The site on this bacterial Big-1 domain-containing protein posed a mixed chemical problem. A glycine-rich loop offered backbone polar groups but few side chains to grip, chiefly a leucine and a methionine, while the neighbouring strands set charged residues among nonpolar and aromatic ones. A minibinder had to cover the greasy groups without stranding the polar ones. All structures and binding effects described here were computed, not measured, and may be mistaken.

Target sequence: MPTVKVTVLRDGKPVSGNRVVIEISGLGGGMSNAEYTDSSGVAEFDVEDGQEGKVYVDGSNYEHWGSYSANDITVNL

Starting binder, 69 residues: NPEPLTPKELEAWKKRMSEALEIYLKIAVEKGKPEAKDKIIDIFKEYYNLPYSKEDNQEMYKEVEKLLQ

This is the structural model for those sequences.
């Protein structure tokens, strides 16, 4: 099953416990459930090939990227 | 209980619903099913006024797709 990993860093260091939600664009899209970053600063989400959208960290929009299955996302706070 | 969306996330979802509604109304006409338009509007209105749930969002789209089969 394809996944996308969102890594949250502050000053180059992982941030644990941050709330992350992804938005899936297009028809049939929507918002993920919230996932919290682990000790490596990573939150992981199930996606489908070709899906894209935005990433929200603590309710703010940080990133927009193409296909989720092709990319991991890094958010620098 | 699933954690509720933040106001920004909720606003983004509602905007996406409005955009999707417009697209589905066009699809209804393109498929020769203009009579489905009012039903599609009613479905979107019902979900628009509920708290966001990933499962409910998926169900909404399944209901709409069924009308257009």

In the starting model, binder Glu3 and Glu9 formed salt bridges with target Arg19, and binder Arg16 paired with target Glu23. Binder Leu5, Glu9, Trp13 and Tyr52 surrounded target Met31, while binder Ile23 and Tyr24 met target Leu27. This sequence was the first working design, and each mutant was built on, and compared with, the working design of the time. Substitutions always refer to the binder.

In this binder, p.Leu5Pro with p.Tyr52Glu was predicted to reduce binding sharply. Both original loop residues had rested against target Met31, and Tyr52 had also hydrogen-bonded to its backbone. The mutant could not be placed reliably, perhaps because a rigid proline and a carboxylate made poor surroundings for methionine.

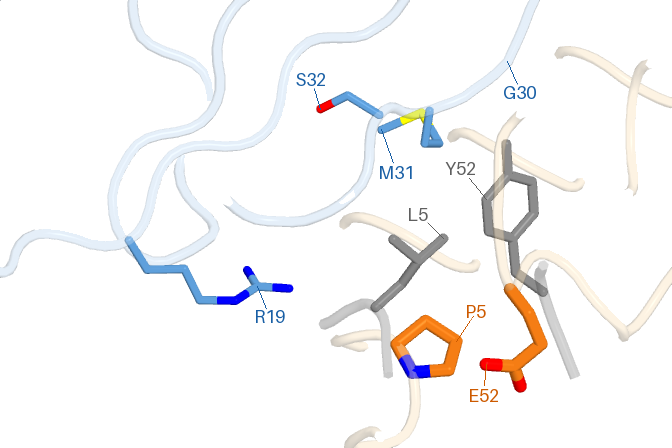
The p.Tyr52Glu and p.Leu5Pro mutant is overlaid on the earlier pose near target Arg19 and Met31, with old side chains gray, new ones orange and target residues blue. Dashes in these pictures mark polar contacts in a single prediction; only those that persist from model to model count as bonds in the text.

When it came to p.Trp13Leu, p.Tyr52Phe and p.Lys54Arg, predicted binding got worse. Binder Trp13 in helix 1 and Tyr52 had both contacted target Met31, which Lys54 only grazed. No dependable binding arrangement emerged. The smaller leucine and the missing tyrosine hydroxyl were both plausible causes.

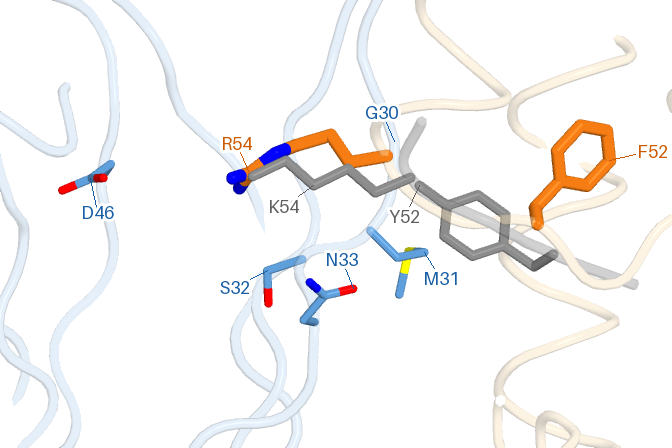
The p.Lys54Arg and p.Tyr52Phe substitutions are overlaid on the earlier pose beside target Met31, Ser32 and Asn33.

Against the working design, p.Glu9Trp, p.Arg16His and p.Ile27Leu together likely lost heavily on binding. These helix 1 substitutions removed the charges that had paired with target Arg19 and Glu23, and altered a marginal contact with target Leu27. The mutant's placement was uncertain, so their effects could not be separated.

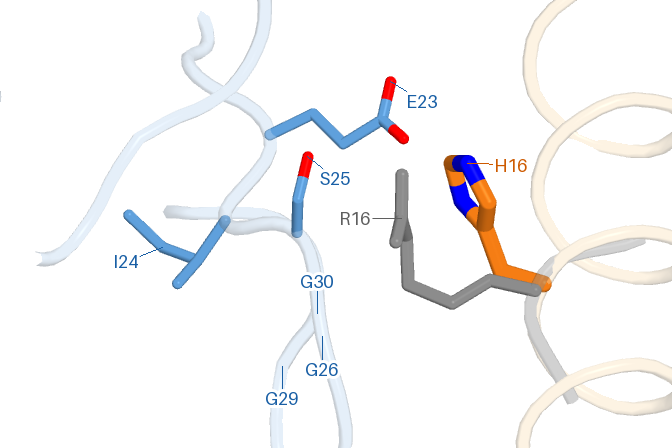
The p.Arg16His substitution is overlaid on the earlier pose near target Glu23, Ile24 and Ser25.

Introducing p.Ala12Leu and p.Tyr61Phe gave a steep decline in predicted binding. Binder Ala12 had just reached target Glu23 and Tyr56, while Tyr61 in helix 3 had lain against target Gly28. With no trustworthy model of the complex, crowding by leucine and loss of the hydroxyl both remained possible explanations.

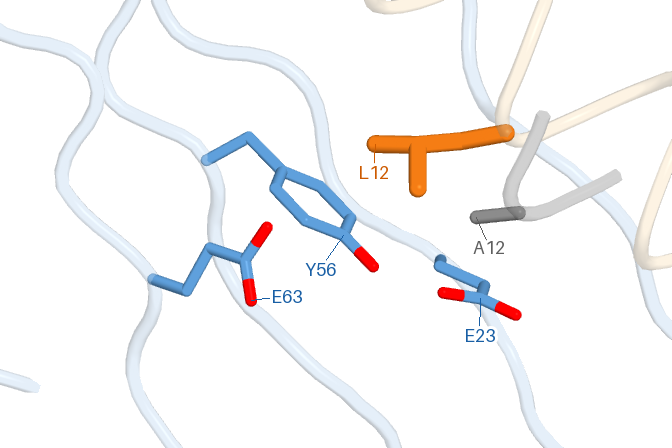
The p.Ala12Leu substitution is shown with target Glu23, Tyr56 and Glu63.

In this binder, p.Pro4Asp, p.Leu5Phe and p.Glu9Ile were expected to weaken binding greatly, and the mutant found no well-defined position. The backbone of binder Pro4 had hydrogen-bonded to target Arg19, and Leu5 had touched target Met31. Isoleucine could not reproduce the salt bridge from binder Glu9 to target Arg19, which may have contributed.

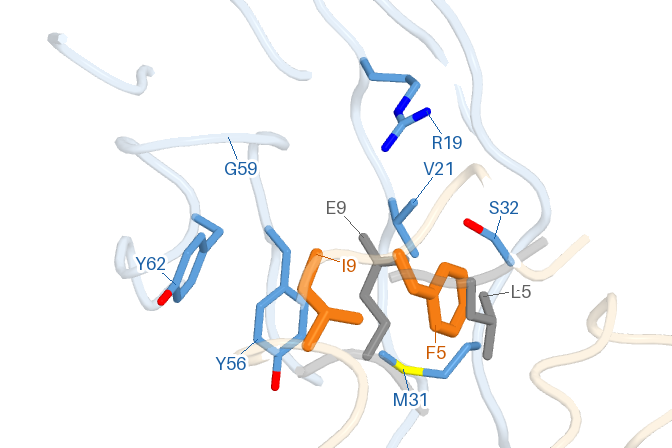
The p.Glu9Ile and p.Leu5Phe substitutions are shown with target Arg19, Val21, Met31 and Tyr56.

With p.Ala20Asn and p.Asp56Arg, modelled binding got better. Binder Ala20 in helix 1 had scarcely reached target Leu27, whereas asparagine leaned on it and hydrogen-bonded to the backbone of target Gly26. A short amide seemed well suited to a loop with exposed peptide groups. Binder position 56 made no lasting contact in either form, although neighbouring Lys54 and Glu55 gained hydrogen bonds to target Asn33. Both substitutions entered the working design.

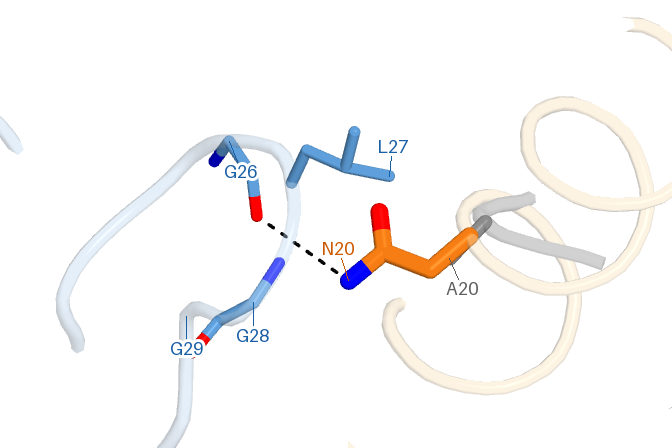
The p.Ala20Asn substitution is shown beside target Gly26, Leu27, Gly28 and Gly29.

Against this new working design, p.Leu5Ala with p.Asn20His likely lost on binding. Alanine still touched target Met31, but histidine merely rested against target Gly26, giving up the backbone hydrogen bond and the contact with target Leu27. The binder also shifted, trading several other contacts. The ring may have fitted the loop less well than the amide.

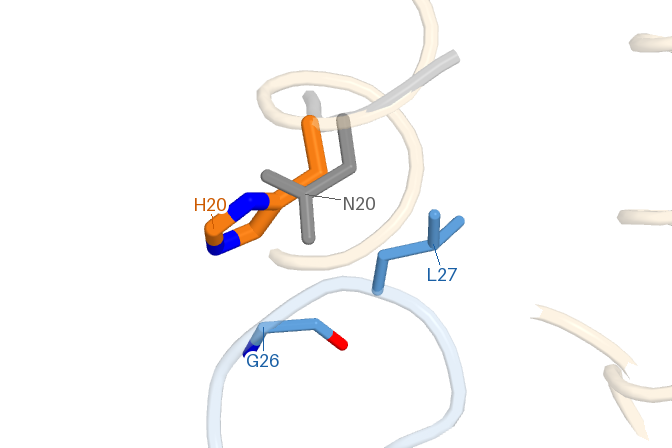
The p.Asn20His substitution is shown near target Gly26 and Leu27, with the old binder overlaid on the new pose.

Introducing p.Tyr24His and p.Tyr61Leu brought a decline in computed binding. The new residues kept the tyrosines' contacts with target Leu27 and Gly28, respectively. However, binder Arg16 lost its hold on target Gly29 and the Ile24 backbone, and binder Asn20 no longer lay against target Leu27, suggesting a looser fit along the loop.

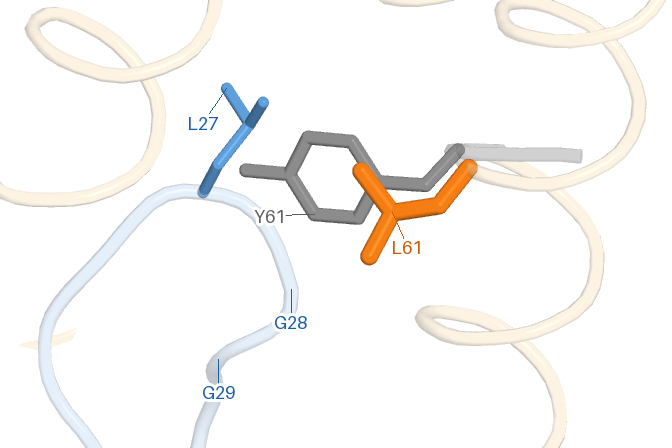
The p.Tyr61Leu substitution is shown beside target Leu27, Gly28 and Gly29.

In this binder, p.Ala12Asn, p.Tyr24Phe and p.Tyr61His were predicted to cut binding substantially. They enlarged a small residue near target Glu23, Met31 and Tyr56, and replaced the tyrosines covering target Leu27 and Gly28. The complex was too uncertain to show which change mattered.

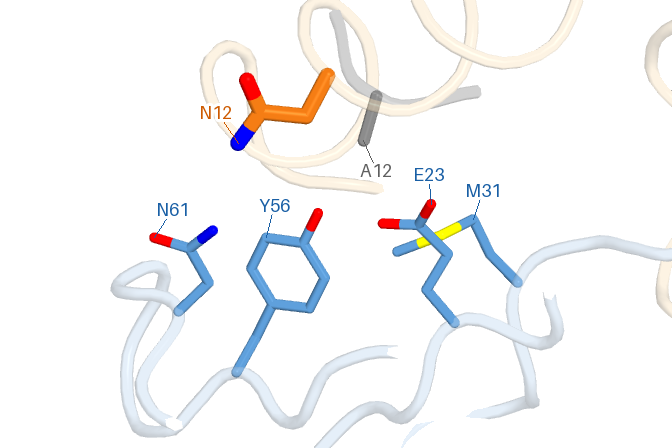
The p.Ala12Asn substitution is shown with target Glu23, Met31 and Tyr56.

When it came to p.Tyr24Asp and p.Tyr52Glu, predicted binding got much worse, and no credible bound geometry was found. The tyrosines had covered target Leu27 and Met31. Carboxylates are costly to strip of water, and probably made poor partners for these nonpolar side chains.

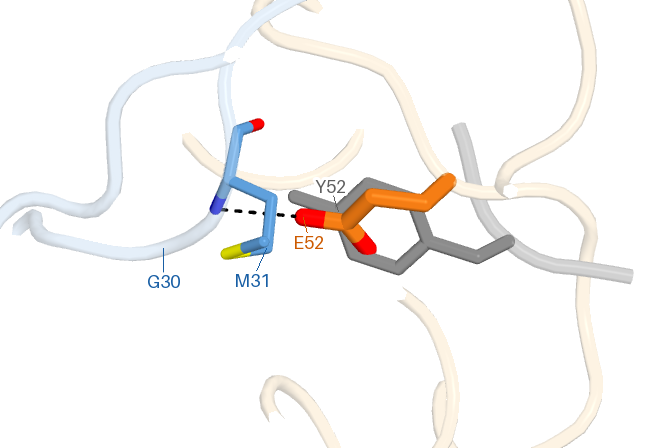
The p.Tyr52Glu substitution is shown near target Gly30 and Met31.

Against the working design, p.Leu5Arg with p.Thr6Lys likely lost by a wide margin. The original loop residues had met target Met31 and Gly59. The mutant could not be positioned with confidence, possibly because it brought positive charge close to target Arg19.

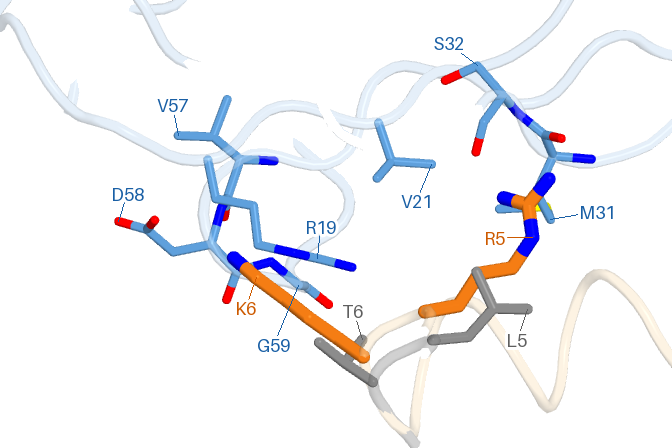
The p.Leu5Arg and p.Thr6Lys substitutions are overlaid on the earlier pose near target Arg19, Met31 and Gly59.

Introducing p.Arg16Ser and p.Tyr24Leu produced no real shift in predicted binding. Serine replaced the salt bridge to target Glu23 with a hydrogen bond and dropped arginine's contacts with target Ile24, Ser25 and Gly29. Leucine still met target Leu27, and other contacts were both gained and lost. Neither the arginine nor the aromatic ring therefore appeared indispensable, but the working design stayed unchanged.

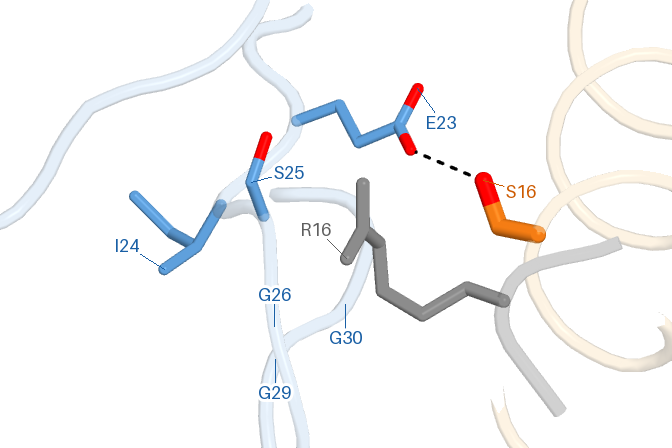
The p.Arg16Ser substitution is shown with target Glu23, Ile24, Ser25 and Gly29.

In this binder, p.Asp38Gln with p.Lys54Ala was predicted to boost binding. Binder position 38 in helix 2 had no persistent target contact before or after. At the start of helix 3, alanine preserved lysine's contact with target Ser32 and its backbone hydrogen bond to target Asn33, so the long side chain seemed unnecessary. The contacts did not explain the gain. Both substitutions were carried forward.

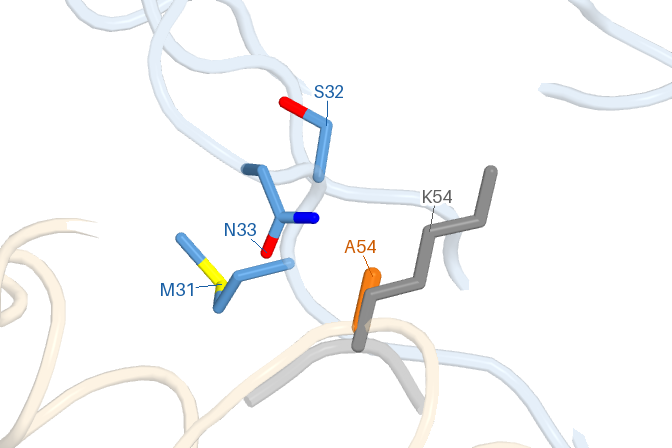
The p.Lys54Ala substitution is shown beside target Met31, Ser32 and Asn33.

With p.Tyr24Phe and p.Tyr52Leu, modelled binding got far worse. Phenylalanine maintained the contact with target Leu27, but leucine lost both the side-chain contact and the hydrogen bond that binder Tyr52 had made to target Met31. This pointed to position 52, although its effect was not isolated.

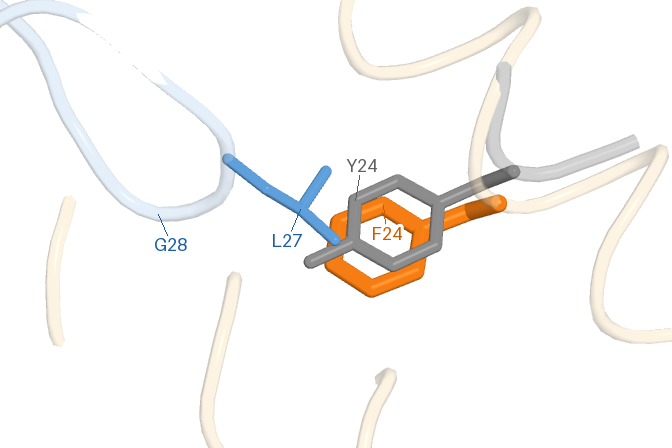
The p.Tyr24Phe substitution is shown beside target Leu27 and Gly28.

Against the working design, p.Glu3Phe, p.Lys8Arg and p.Tyr61Met likely lost badly on binding. Arginine and methionine retained their predecessors' contacts with target Tyr56 and Gly28. Phenylalanine only brushed target Arg19, forfeiting the salt bridge to it and the hydrogen bond to target Tyr36. Losing that polar anchor was a plausible cause.

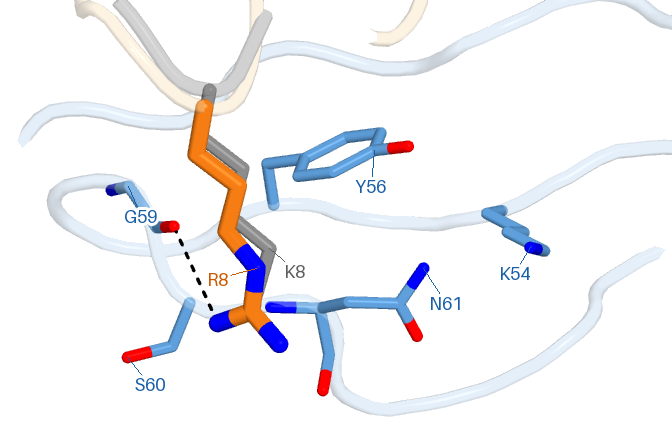
The p.Lys8Arg substitution is shown with target Tyr56, Gly59 and Ser60.

Introducing p.Arg16Leu, p.Ile23Trp and p.Ser53Thr gave an improvement in predicted binding. Leucine gave up the salt bridge but lay against target Glu23 and Gly30. Tryptophan covered target Gly26 as well as Leu27, where isoleucine had met only the latter; a flat ring can lie close to glycine backbone. Threonine, like serine, hardly reached target Asn33. Binder Asn20 and Tyr61 gained hydrogen bonds to the backbone of target Gly28 and Gly29, respectively, and binder Ile27 closed on target Leu27. A snugger fit around the loop may have outweighed the lost charge pair, and all three substitutions joined the working design.

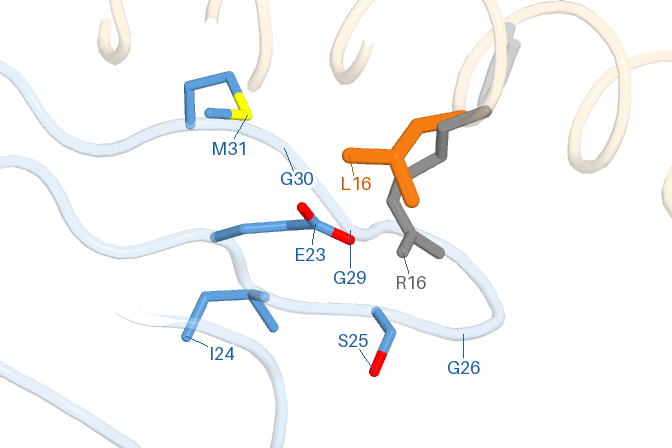
The p.Arg16Leu substitution is shown with target Glu23, Gly30 and Met31.

In this binder, p.Leu5Phe with p.Ile27Val was not expected to alter binding appreciably. Phenylalanine took over leucine's contact with target Met31, while the shorter valine no longer held target Leu27. Either both changes were tolerated or their effects cancelled, and neither was retained.

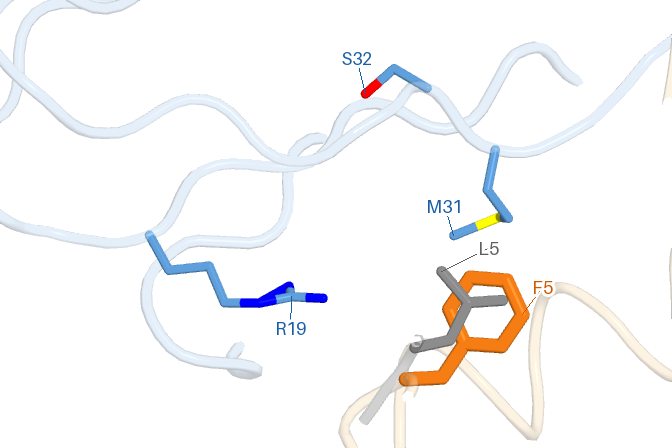
The p.Leu5Phe substitution is shown with target Arg19, Met31 and Ser32.

When it came to p.Glu9Met and p.Thr53His, computed binding got worse. Methionine kept glutamate's contacts with target Val21, Met31 and Tyr56 and added Gly59, but could not form the salt bridge with target Arg19. Histidine lost threonine's faint contact with target Asn33. Extra nonpolar contact apparently did not make up for the missing charge.

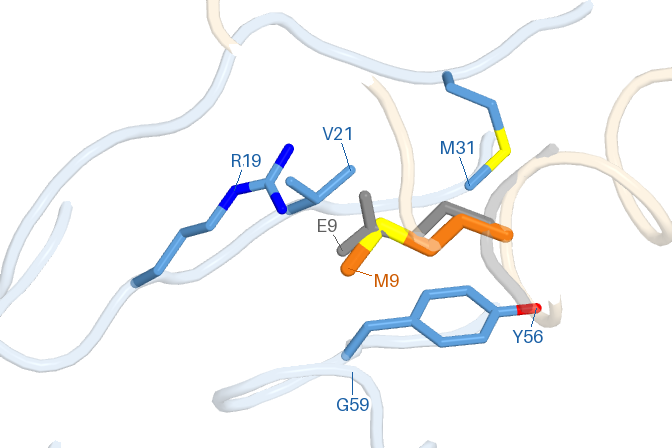
The p.Glu9Met substitution is shown with target Arg19, Val21, Met31 and Tyr56.

Against the working design, p.Lys8Trp with p.Asn57Thr likely suffered a large loss in binding. Tryptophan met target Tyr56 and Asn61, whereas lysine had lain against target Ser60. In helix 3, threonine lost asparagine's hydrogen bond to the backbone of target Gly29, perhaps because it was too short. The bulky tryptophan may also have contributed.

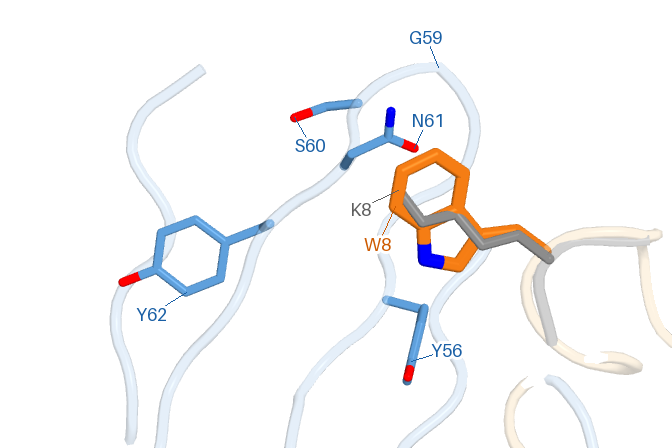
The p.Lys8Trp substitution is shown with target Tyr56, Ser60 and Asn61.

The best design overall thus carried p.Arg16Leu, p.Ala20Asn, p.Ile23Trp, p.Asp38Gln, p.Ser53Thr, p.Lys54Ala and p.Asp56Arg. It was predicted to bind far better than the starting binder, through a confidently modelled interface.

Final sequence: NPEPLTPKELEAWKKLMSENLEWYLKIAVEKGKPEAKQKIIDIFKEYYNLPYTAERNQEMYKEVEKLLQ

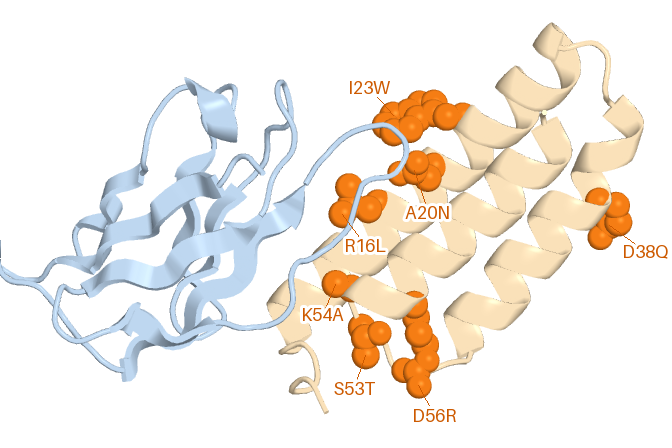
The final complex is shown with the target pale blue, the binder pale orange and side chains that differ from the start as orange spheres.

Because substitutions were always made in groups, the preferences at individual positions remained inferences. The predictions favored acidic residues at binder positions 3 and 9 facing target Arg19, and a nonpolar enclosure for target Met31 built from binder Leu5, Ala12, Trp13 and Tyr52, the last also bonding to its backbone. Along the glycine-rich loop, they favored hydrogen bonds from binder Asn20, Asn57 and Tyr61, with Trp23, Tyr24 and Ile27 covering target Leu27. There appeared to be some latitude: phenylalanine at binder position 5 and leucine at 24 occurred in mutants that tied, position 16 needed no positive charge, and alanine sufficed at 54.

The predictions disfavored mutants that removed either glutamate facing target Arg19, replaced binder Tyr52 or Tyr61, enlarged binder Ala12, or put charge at binder positions 5 or 24. Overall, they favored a binder that paired with the target's arginine, sheltered its methionine and leucine, and offered neutral hydrogen-bonding side chains to the exposed loop backbone.